# A nanobody against a CopG family protein

The surface this nanobody covers on its target, a CopG family DNA-binding protein from Maricaulaceae, consists of β-strands, the helix beside them and neighbouring loops.

Target: MTLHVYPAILEGDSDAGFSVYFPDLDGCVSAGDSASEAALNAQEALALHLEGLMEEGLSVPPASDLSAIKPAPDAPEAARLLVTAYLPDPSPLNQPERTHAE

Starting nanobody: QVQLQESGGGLVQAGGSLTLSCAVSGLNFSGYIMGWFRQAPGKEREFVAAITSPRGTTYYTDSVKGRFTISRDNAKNTVFLQMNSLKPEDTAVYYCAADRPTSILDLVRGRGIDYWGQGTQVTVSS

The two are predicted to dock like this:
């Protein structure tokens, strides 16, 4: 199991509901009726998104520092989060790189 | 009770345009990943387009890129599919889909979708 940590932005309030997105990870989102629920759901979303990137052989963007992320211009942040996901180590079919060009 | 209701389907000539709408009730729409799938006669349901909130990240299947545009209006709990330059191959029943907020990459792969609409027929004549 490998631990991954990405910064995220929480939007919304108790009346409108809460949403979370990851500035480094387009299309990775969560929501909830409370900030705690949205944050918990963000953990699952992060895991699924990273798994999806790895399964498609897509680049996994590096995580930004929490202080460096910027909220969307028209959607003020309610909070910033550090979200964790545990992922299984790479499957045997995705073995470490054995070949180097040069 | 969650309901997804599509509208805007119909008969159109090749090269024409249609706009599909899907009105959503009974869930927190702004938190859901919304998508469109389609099923042609004798074929399996296939992914067409998806959109997240709040960032509005979009994904399209290759055959519709540049012709179709997905959008959402969170204030009206509605997702849209603008279909331009329609081809006979686009003839299908189009389904609105809502999936809990996770990864758009998971929705595209056909991970278990939480909610489906009833479908709306689009027929593109030669």
């Amino acid at each position: 199991m490998t631990l991954h940590v990405y910064p995220a932005i929480l939007e919304g309030d108790s009346d409108a509901g809460f949403s979370v997105y990851f500035p480094d990870l387009d299309g990775c989102v969560s929501a909830g009726d409370s900030a705690s629920e949205a944050a918990l759901n963000a953990q699952e979303a992060l895991a699924l998104h990273l798994e999806g990137l790895m399964e498609e052989g897509l680049s996994v963007p590096p995580a930004s520092d929490l202080s460096a992320i910027k909220p969307a211009p028209d959607a003020p942040e309610a909070a910033r989060l550090l979200v964790t996901a545990y992922l299984p180590d790479p499957s045997p079919l995705n073995q470490p790189e054995r070949t180097h060009a040069e | 009770q969650v309901q997804l209701q599509e509208s805007g389907g119909g008969l159109v000539q090749a090269g024409g345009s249609l706009t599909l709408s899907c009105a959503v009730s009974g869930l927190n729409f702004s938190g859901y990943i919304m998508g469109w799938f389609r099923q042609a006669p004798g074929k399996e349901r296939e992914f067409v387009a998806a959109i997240t909130s709040p960032r509005g990240t979009t994904y399209y299947t290759d055959s519709v890129k540049g012709r179709f545009t997905i959008s959402r209006d969170n204030a009206k709990n509605t997702v849209f599919l603008q279909m331009n330059s329609l081809k006979p191959e686009d003839t299908a029943v189009y389904y609105c889909a809502a999936d809990r907020p996770t990864s758009i990459l998971d929705l595209v792969r056909g991970r278990g979708i939480d909610y489906w609409g009833q479908g709306t027929q689009v027929t593109v004549s030669s």

Numbering runs sequentially along each chain and follows no antibody scheme. All structures and outcomes are computed, and none has been tested experimentally. Substitutions are always in the binder, and each mutant is built on and compared with the baseline, the best design so far.

## Ser30→Ile/Arg55→Lys/Arg109→Leu

The predicted effect of these substitutions is much weaker binding. In the baseline, Arg55 rests against target Tyr21, Arg109 forms a salt bridge with target Glu55, and binder Ser30 has no steady partner. Leucine cannot keep that bridge, but the mutant cannot be placed reliably, and no single substitution can be blamed.

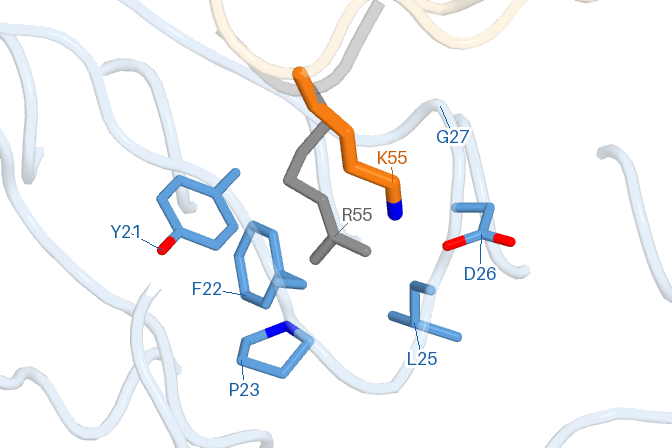
Arg55→Lys, overlaid on the baseline pose near target Tyr21 and Asp26, with the old side chain gray, the new one orange and target residues blue. Each close-up shows one of several predicted models, with close polar atoms joined by dashes; the text counts only contacts that most of the models share.

## Leu105→Ser

With Leu105→Ser, predicted binding drops sharply. Leucine lies against His49, Gly52 and Leu53 on the target helix. Small, polar serine probably leaves this patch uncovered, and no dependable pose emerges.

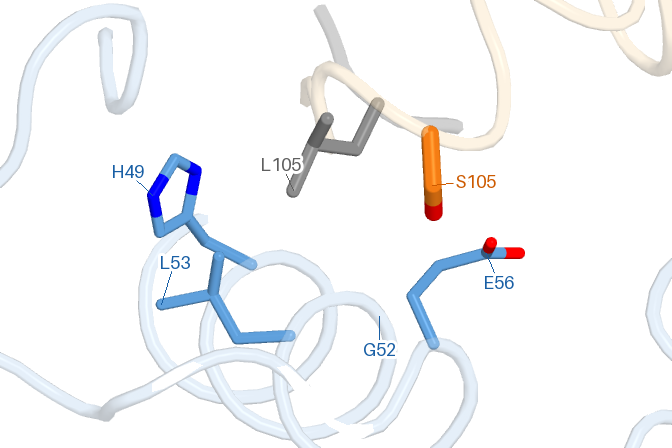
Leu105→Ser beside target His49, Gly52 and Leu53.

## Asp106→Glu

Asp106→Glu is predicted to stabilize the complex greatly. Aspartate only grazes target Leu48, whereas glutamate settles against it. The charge is unchanged, so the reach of the extra methylene is a plausible cause. This mutant becomes the baseline.

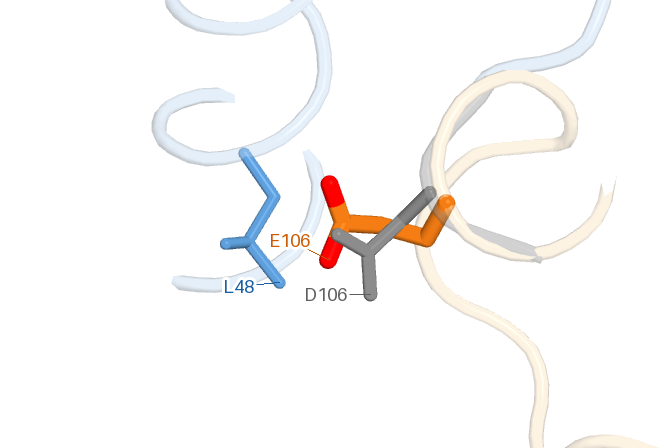
Asp106→Glu beside target Leu48.

## Arg100→Pro/Pro101→Asp/Thr102→Ser

This CDR3 combination is expected to weaken the complex. Pro100 and Asp101 hydrogen-bond to the backbone of target Ala31, and Ser102 keeps the backbone bond to target Val29. However, Arg100's salt bridge to target Glu44 disappears, along with Thr102's packing on target Ala45 and Leu48. The pose shifts, adding CDR1 contacts while shedding CDR2 contacts, and the new bonds apparently fail to compensate.

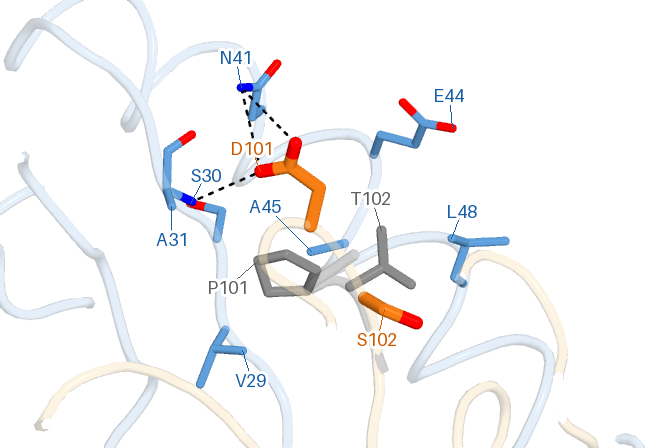
Thr102→Ser and Pro101→Asp near target Val29, Ala31, Asn41 and Leu48.

## Ser103→Glu/Glu106→Gln

Relative to the baseline, this pair makes a far poorer predicted binder. Ser103 fits against target His49 and hydrogen-bonds to it, while Glu106 touches target Leu48. A larger, charged residue at 103 may not fit, but the mutant has no trustworthy pose, and losing the charge at 106 could also matter.

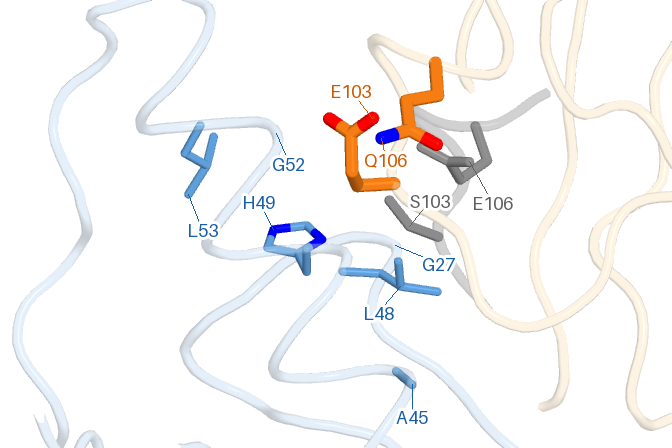
Ser103→Glu and Glu106→Gln near target Leu48 and His49.

## Arg100→His/Thr102→Pro/Ser103→Thr

In this mutant, the modelled interaction is strongly disfavoured. The substitutions disturb the salt bridge from 100 to target Glu44, the backbone bond from 102 to target Val29, and the fit of 103 against target His49. Proline has no amide hydrogen and could disrupt backbone pairing, though no credible pose is available to show this.

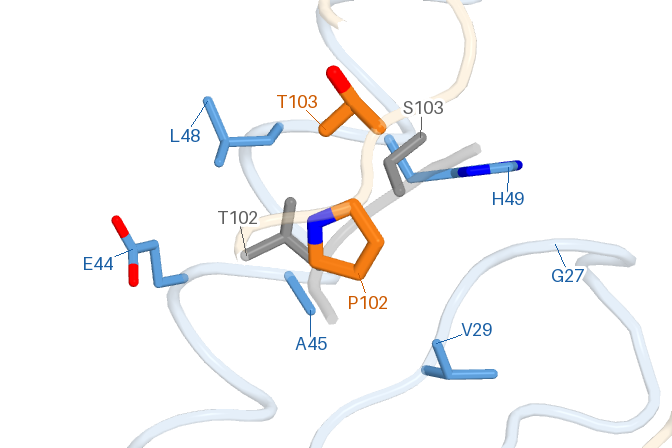
Thr102→Pro and Ser103→Thr, overlaid on the baseline pose near target Val29 and His49.

## Thr52→Asn/Arg55→Gly

The expected effect of this CDR2 pair is a large loss of binding. In the current baseline, Thr52 touches target Gly27 and Val29, while Arg55 bridges to target Glu11 and Asp74 and leans on Tyr21 and Ala72. Glycine offers neither charge nor bulk. The mutant's placement is uncertain, and Asn52 may contribute to the loss.

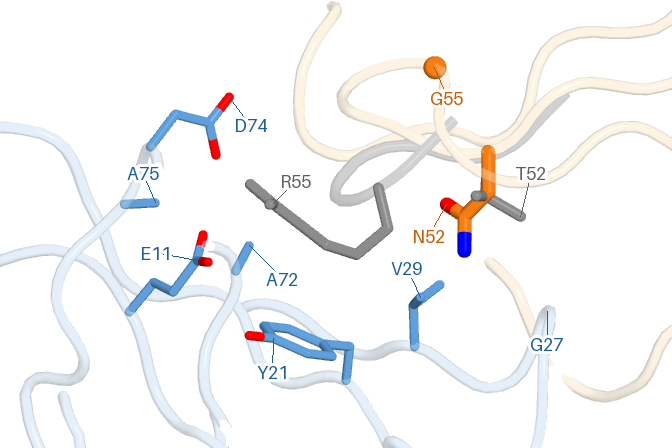
Arg55→Gly and Thr52→Asn, overlaid on the baseline pose near target Glu11, Tyr21, Gly27 and Asp74.

## Arg55→Tyr/Thr102→Gly

With this pair, predicted binding goes up. Tyrosine gives up arginine's salt bridges but lies across target Tyr21, Pro23, Asp26 and Ala72, suggesting that a broad ring suits this surface. Gly102 loses threonine's packing yet retains the backbone bond to target Val29. Elsewhere, binder Asn28 gains contacts with target Gly17 and Phe18. Both substitutions enter the baseline, their separate contributions unknown.

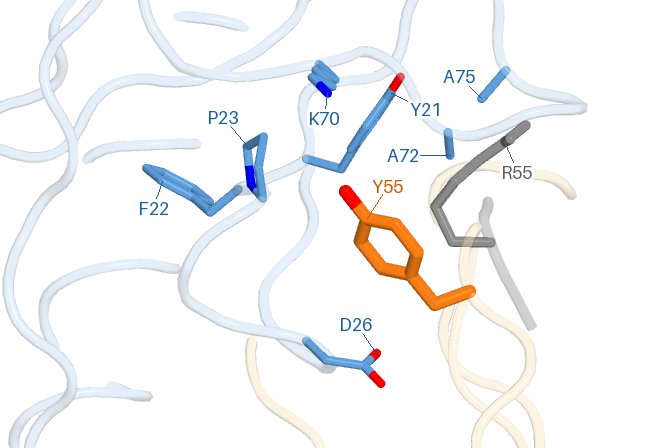
Arg55→Tyr among target Tyr21, Pro23, Asp26 and Ala72.

## Tyr55→Val

Tyr55→Val is predicted to destabilize the complex. Of tyrosine's partners, valine keeps only target Tyr21, and Asn28's recent contacts vanish too. Although binder Pro54 and Thr57 pick up others, a short hydrophobic side chain seems unable to replace the ring.

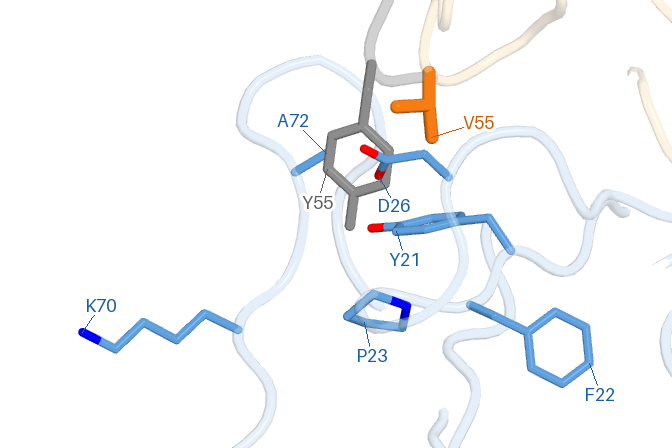
Tyr55→Val near target Tyr21, Pro23, Asp26 and Ala72.

## Pro54→Ile/Pro101→Ser

These substitutions are expected to weaken the complex. Ile54 keeps proline's contacts with target Tyr21 and Ala75 but loses Ala72. Ser101 trades contact with target Asn41 for a hydrogen bond to the target's Ala31 backbone, and Asn28 loses its bond to target Phe18. This mutant alone cannot show which substitution is costly.

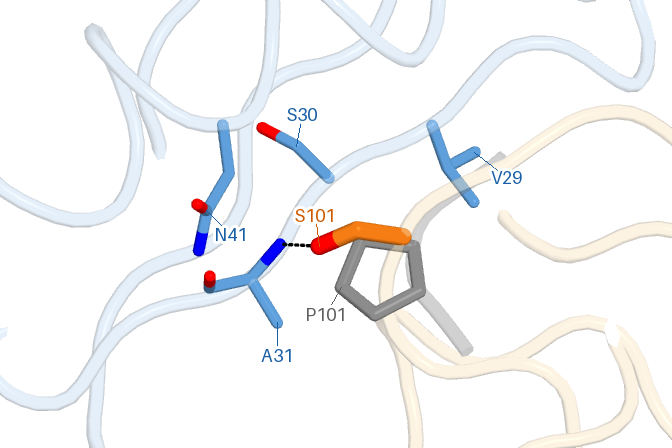
Pro101→Ser near target Ser30, Ala31 and Asn41.

## Asn28→Gln/Gly31→Tyr

Against the baseline, this CDR1 pair gives a much poorer predicted binder. Tyr31 adds packing on target Ala31 and Gly32 and hydrogen bonds to Gly32 and Asp33. Gln28, however, loses asparagine's hold on target Gly17 and Phe18 and only brushes Ala16. Binder Pro54 and Tyr55 also lose contacts, so added bulk in CDR1 may unseat CDR2.

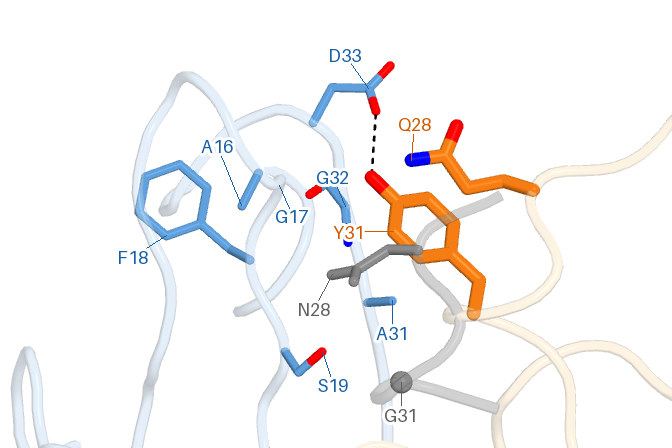
Gly31→Tyr and Asn28→Gln near target Ala16, Phe18, Gly32 and Asp33.

## Thr52→Ser/Pro101→Ser/Leu107→Phe

In this mutant, the modelled interaction is favoured. Ser101 again bonds to the backbone of target Ala31, now keeping contact with target Ser30 and Asn41, and Arg100 comes to rest on Ala31. Ser52 loses threonine's hydrogen bond to target Asp26, Asn28 lets go of target Gly17 and Phe18, and position 107 has no steady partner before or after. Ser101 is a plausible contributor, but its effect is not isolated. All three substitutions join the baseline.

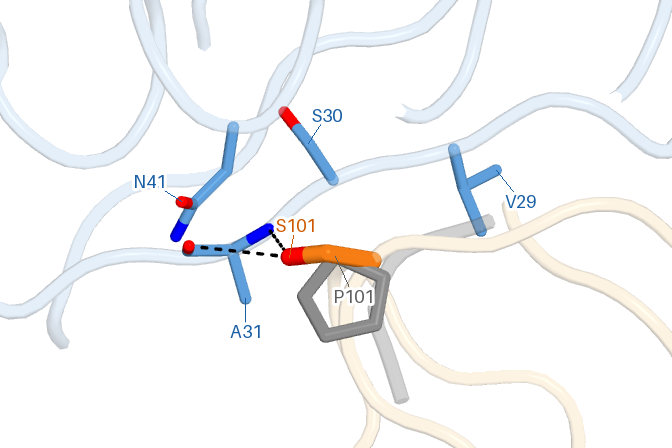
Pro101→Ser against target Ser30, Ala31 and Asn41.

## Tyr55→Ser

The predicted effect of Tyr55→Ser is far weaker binding. Serine hydrogen-bonds to target Asp26 but forfeits the ring's packing on that residue and on Tyr21 and Ala72. As with valine, surface coverage appears to be what is missing.

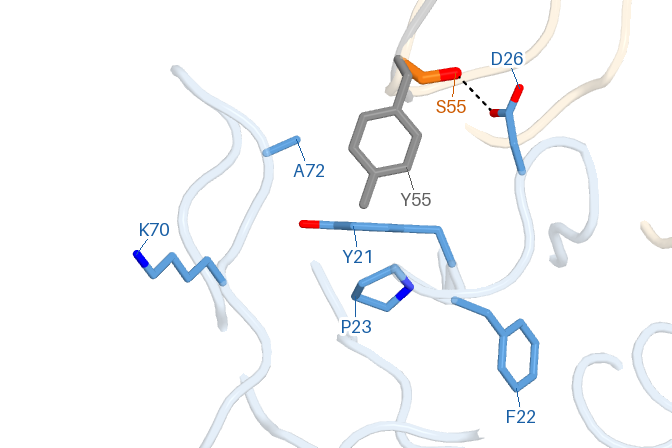
Tyr55→Ser near target Tyr21, Asp26 and Ala72.

## Pro54→Leu

With Pro54→Leu, predicted binding falls steeply. Leucine still touches target Tyr21 and Ala72 but loses Ala75. Binder Ser52 gains a bond to target Asp26, while Tyr55 comes off target Tyr21 and Ser101 off target Asn41. Proline's compact, rigid ring probably positions the loop, which could also explain the earlier Ile54 result.

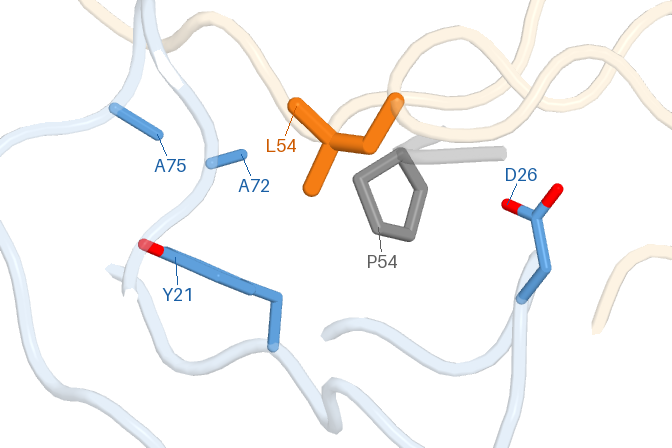
Pro54→Leu near target Tyr21, Ala72 and Ala75, with the baseline binder overlaid on the mutant's pose.

## Ile104→Gln

Ile104→Gln is predicted to destabilize the complex. Both residues touch target Gly27 and form a backbone hydrogen bond with it, so the contacts do not explain the difference. Isoleucine's β-branching may better support an extended backbone.

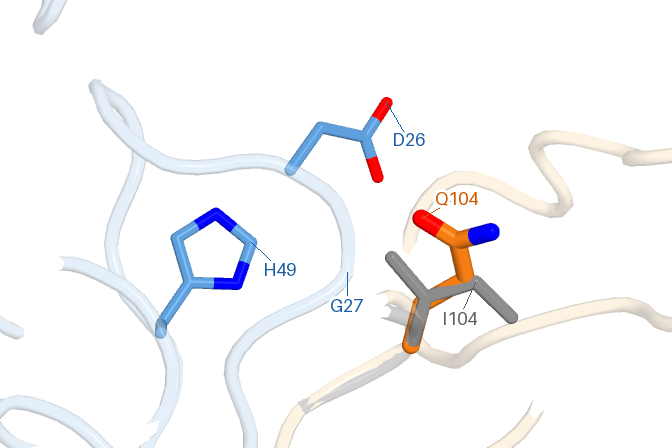
Ile104→Gln beside target Gly27.

## Gly102→Trp

Gly102→Trp is expected to weaken the complex considerably. Tryptophan keeps the backbone bond to target Val29 and reaches target Leu48, but neighbouring Ser101 loses its contacts with target Ser30 and Ala31. The bulky ring seems to lever this stretch away from the target strand.

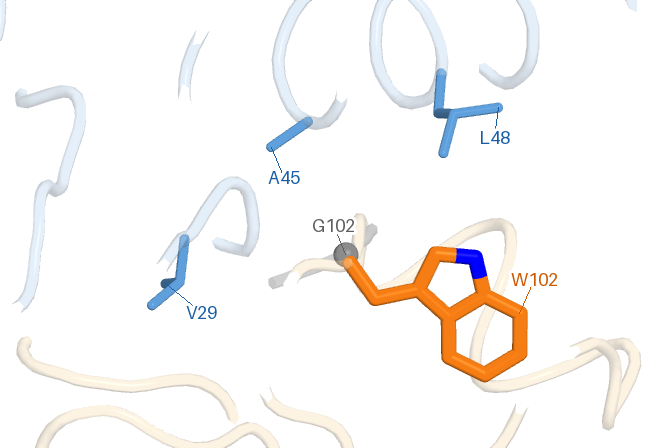
Gly102→Trp near target Val29, Ala45 and Leu48.

## The resulting design

The best design carries Thr52→Ser/Arg55→Tyr/Pro101→Ser/Thr102→Gly/Asp106→Glu/Leu107→Phe. Its predicted binding is far better than that of the starting nanobody, and its interface is modelled with confidence.

Final nanobody: QVQLQESGGGLVQAGGSLTLSCAVSGLNFSGYIMGWFRQAPGKEREFVAAISSPYGTTYYTDSVKGRFTISRDNAKNTVFLQMNSLKPEDTAVYYCAADRSGSILEFVRGRGIDYWGQGTQVTVSS

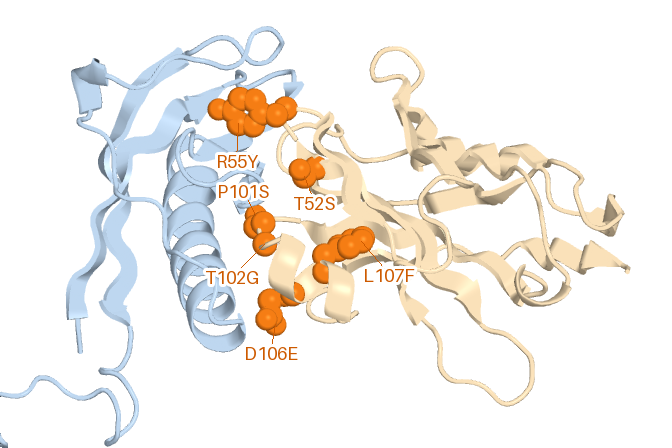
The final complex, with the target pale blue, the binder pale orange and side chains that differ from the start as orange spheres.

## What the target asks of a binder

The predictions favour a CDR3 that runs closely along the target's strand and helix. Binder positions 102 and 104 make backbone bonds to target Val29 and Gly27, with a small residue suiting 102 and isoleucine preferred to glutamine at 104. Serines fit at 101, bonding to target Ala31, and at 103, bonding to target His49. Position 105 needs a hydrophobic side chain such as leucine over target His49, Gly52 and Leu53.

Arg100 and Arg109 end up paired with target Glu37 and Glu56, although neither was tested alone. Glutamate is favoured over aspartate at 106, but in the final model it no longer packs on target Leu48 and sits near the like charge of target Glu55, so the reason remains uncertain.

In CDR2, the predictions favour proline at 54 and the broad ring of tyrosine at 55, together covering target Tyr21, Asp26, Ala72 and Ala75. They disfavour small residues at 55, serine at 105, leucine at 54, tryptophan at 102 and the joint enlargement of 28 and 31. A new local contact seldom helps when neighbouring residues lose theirs.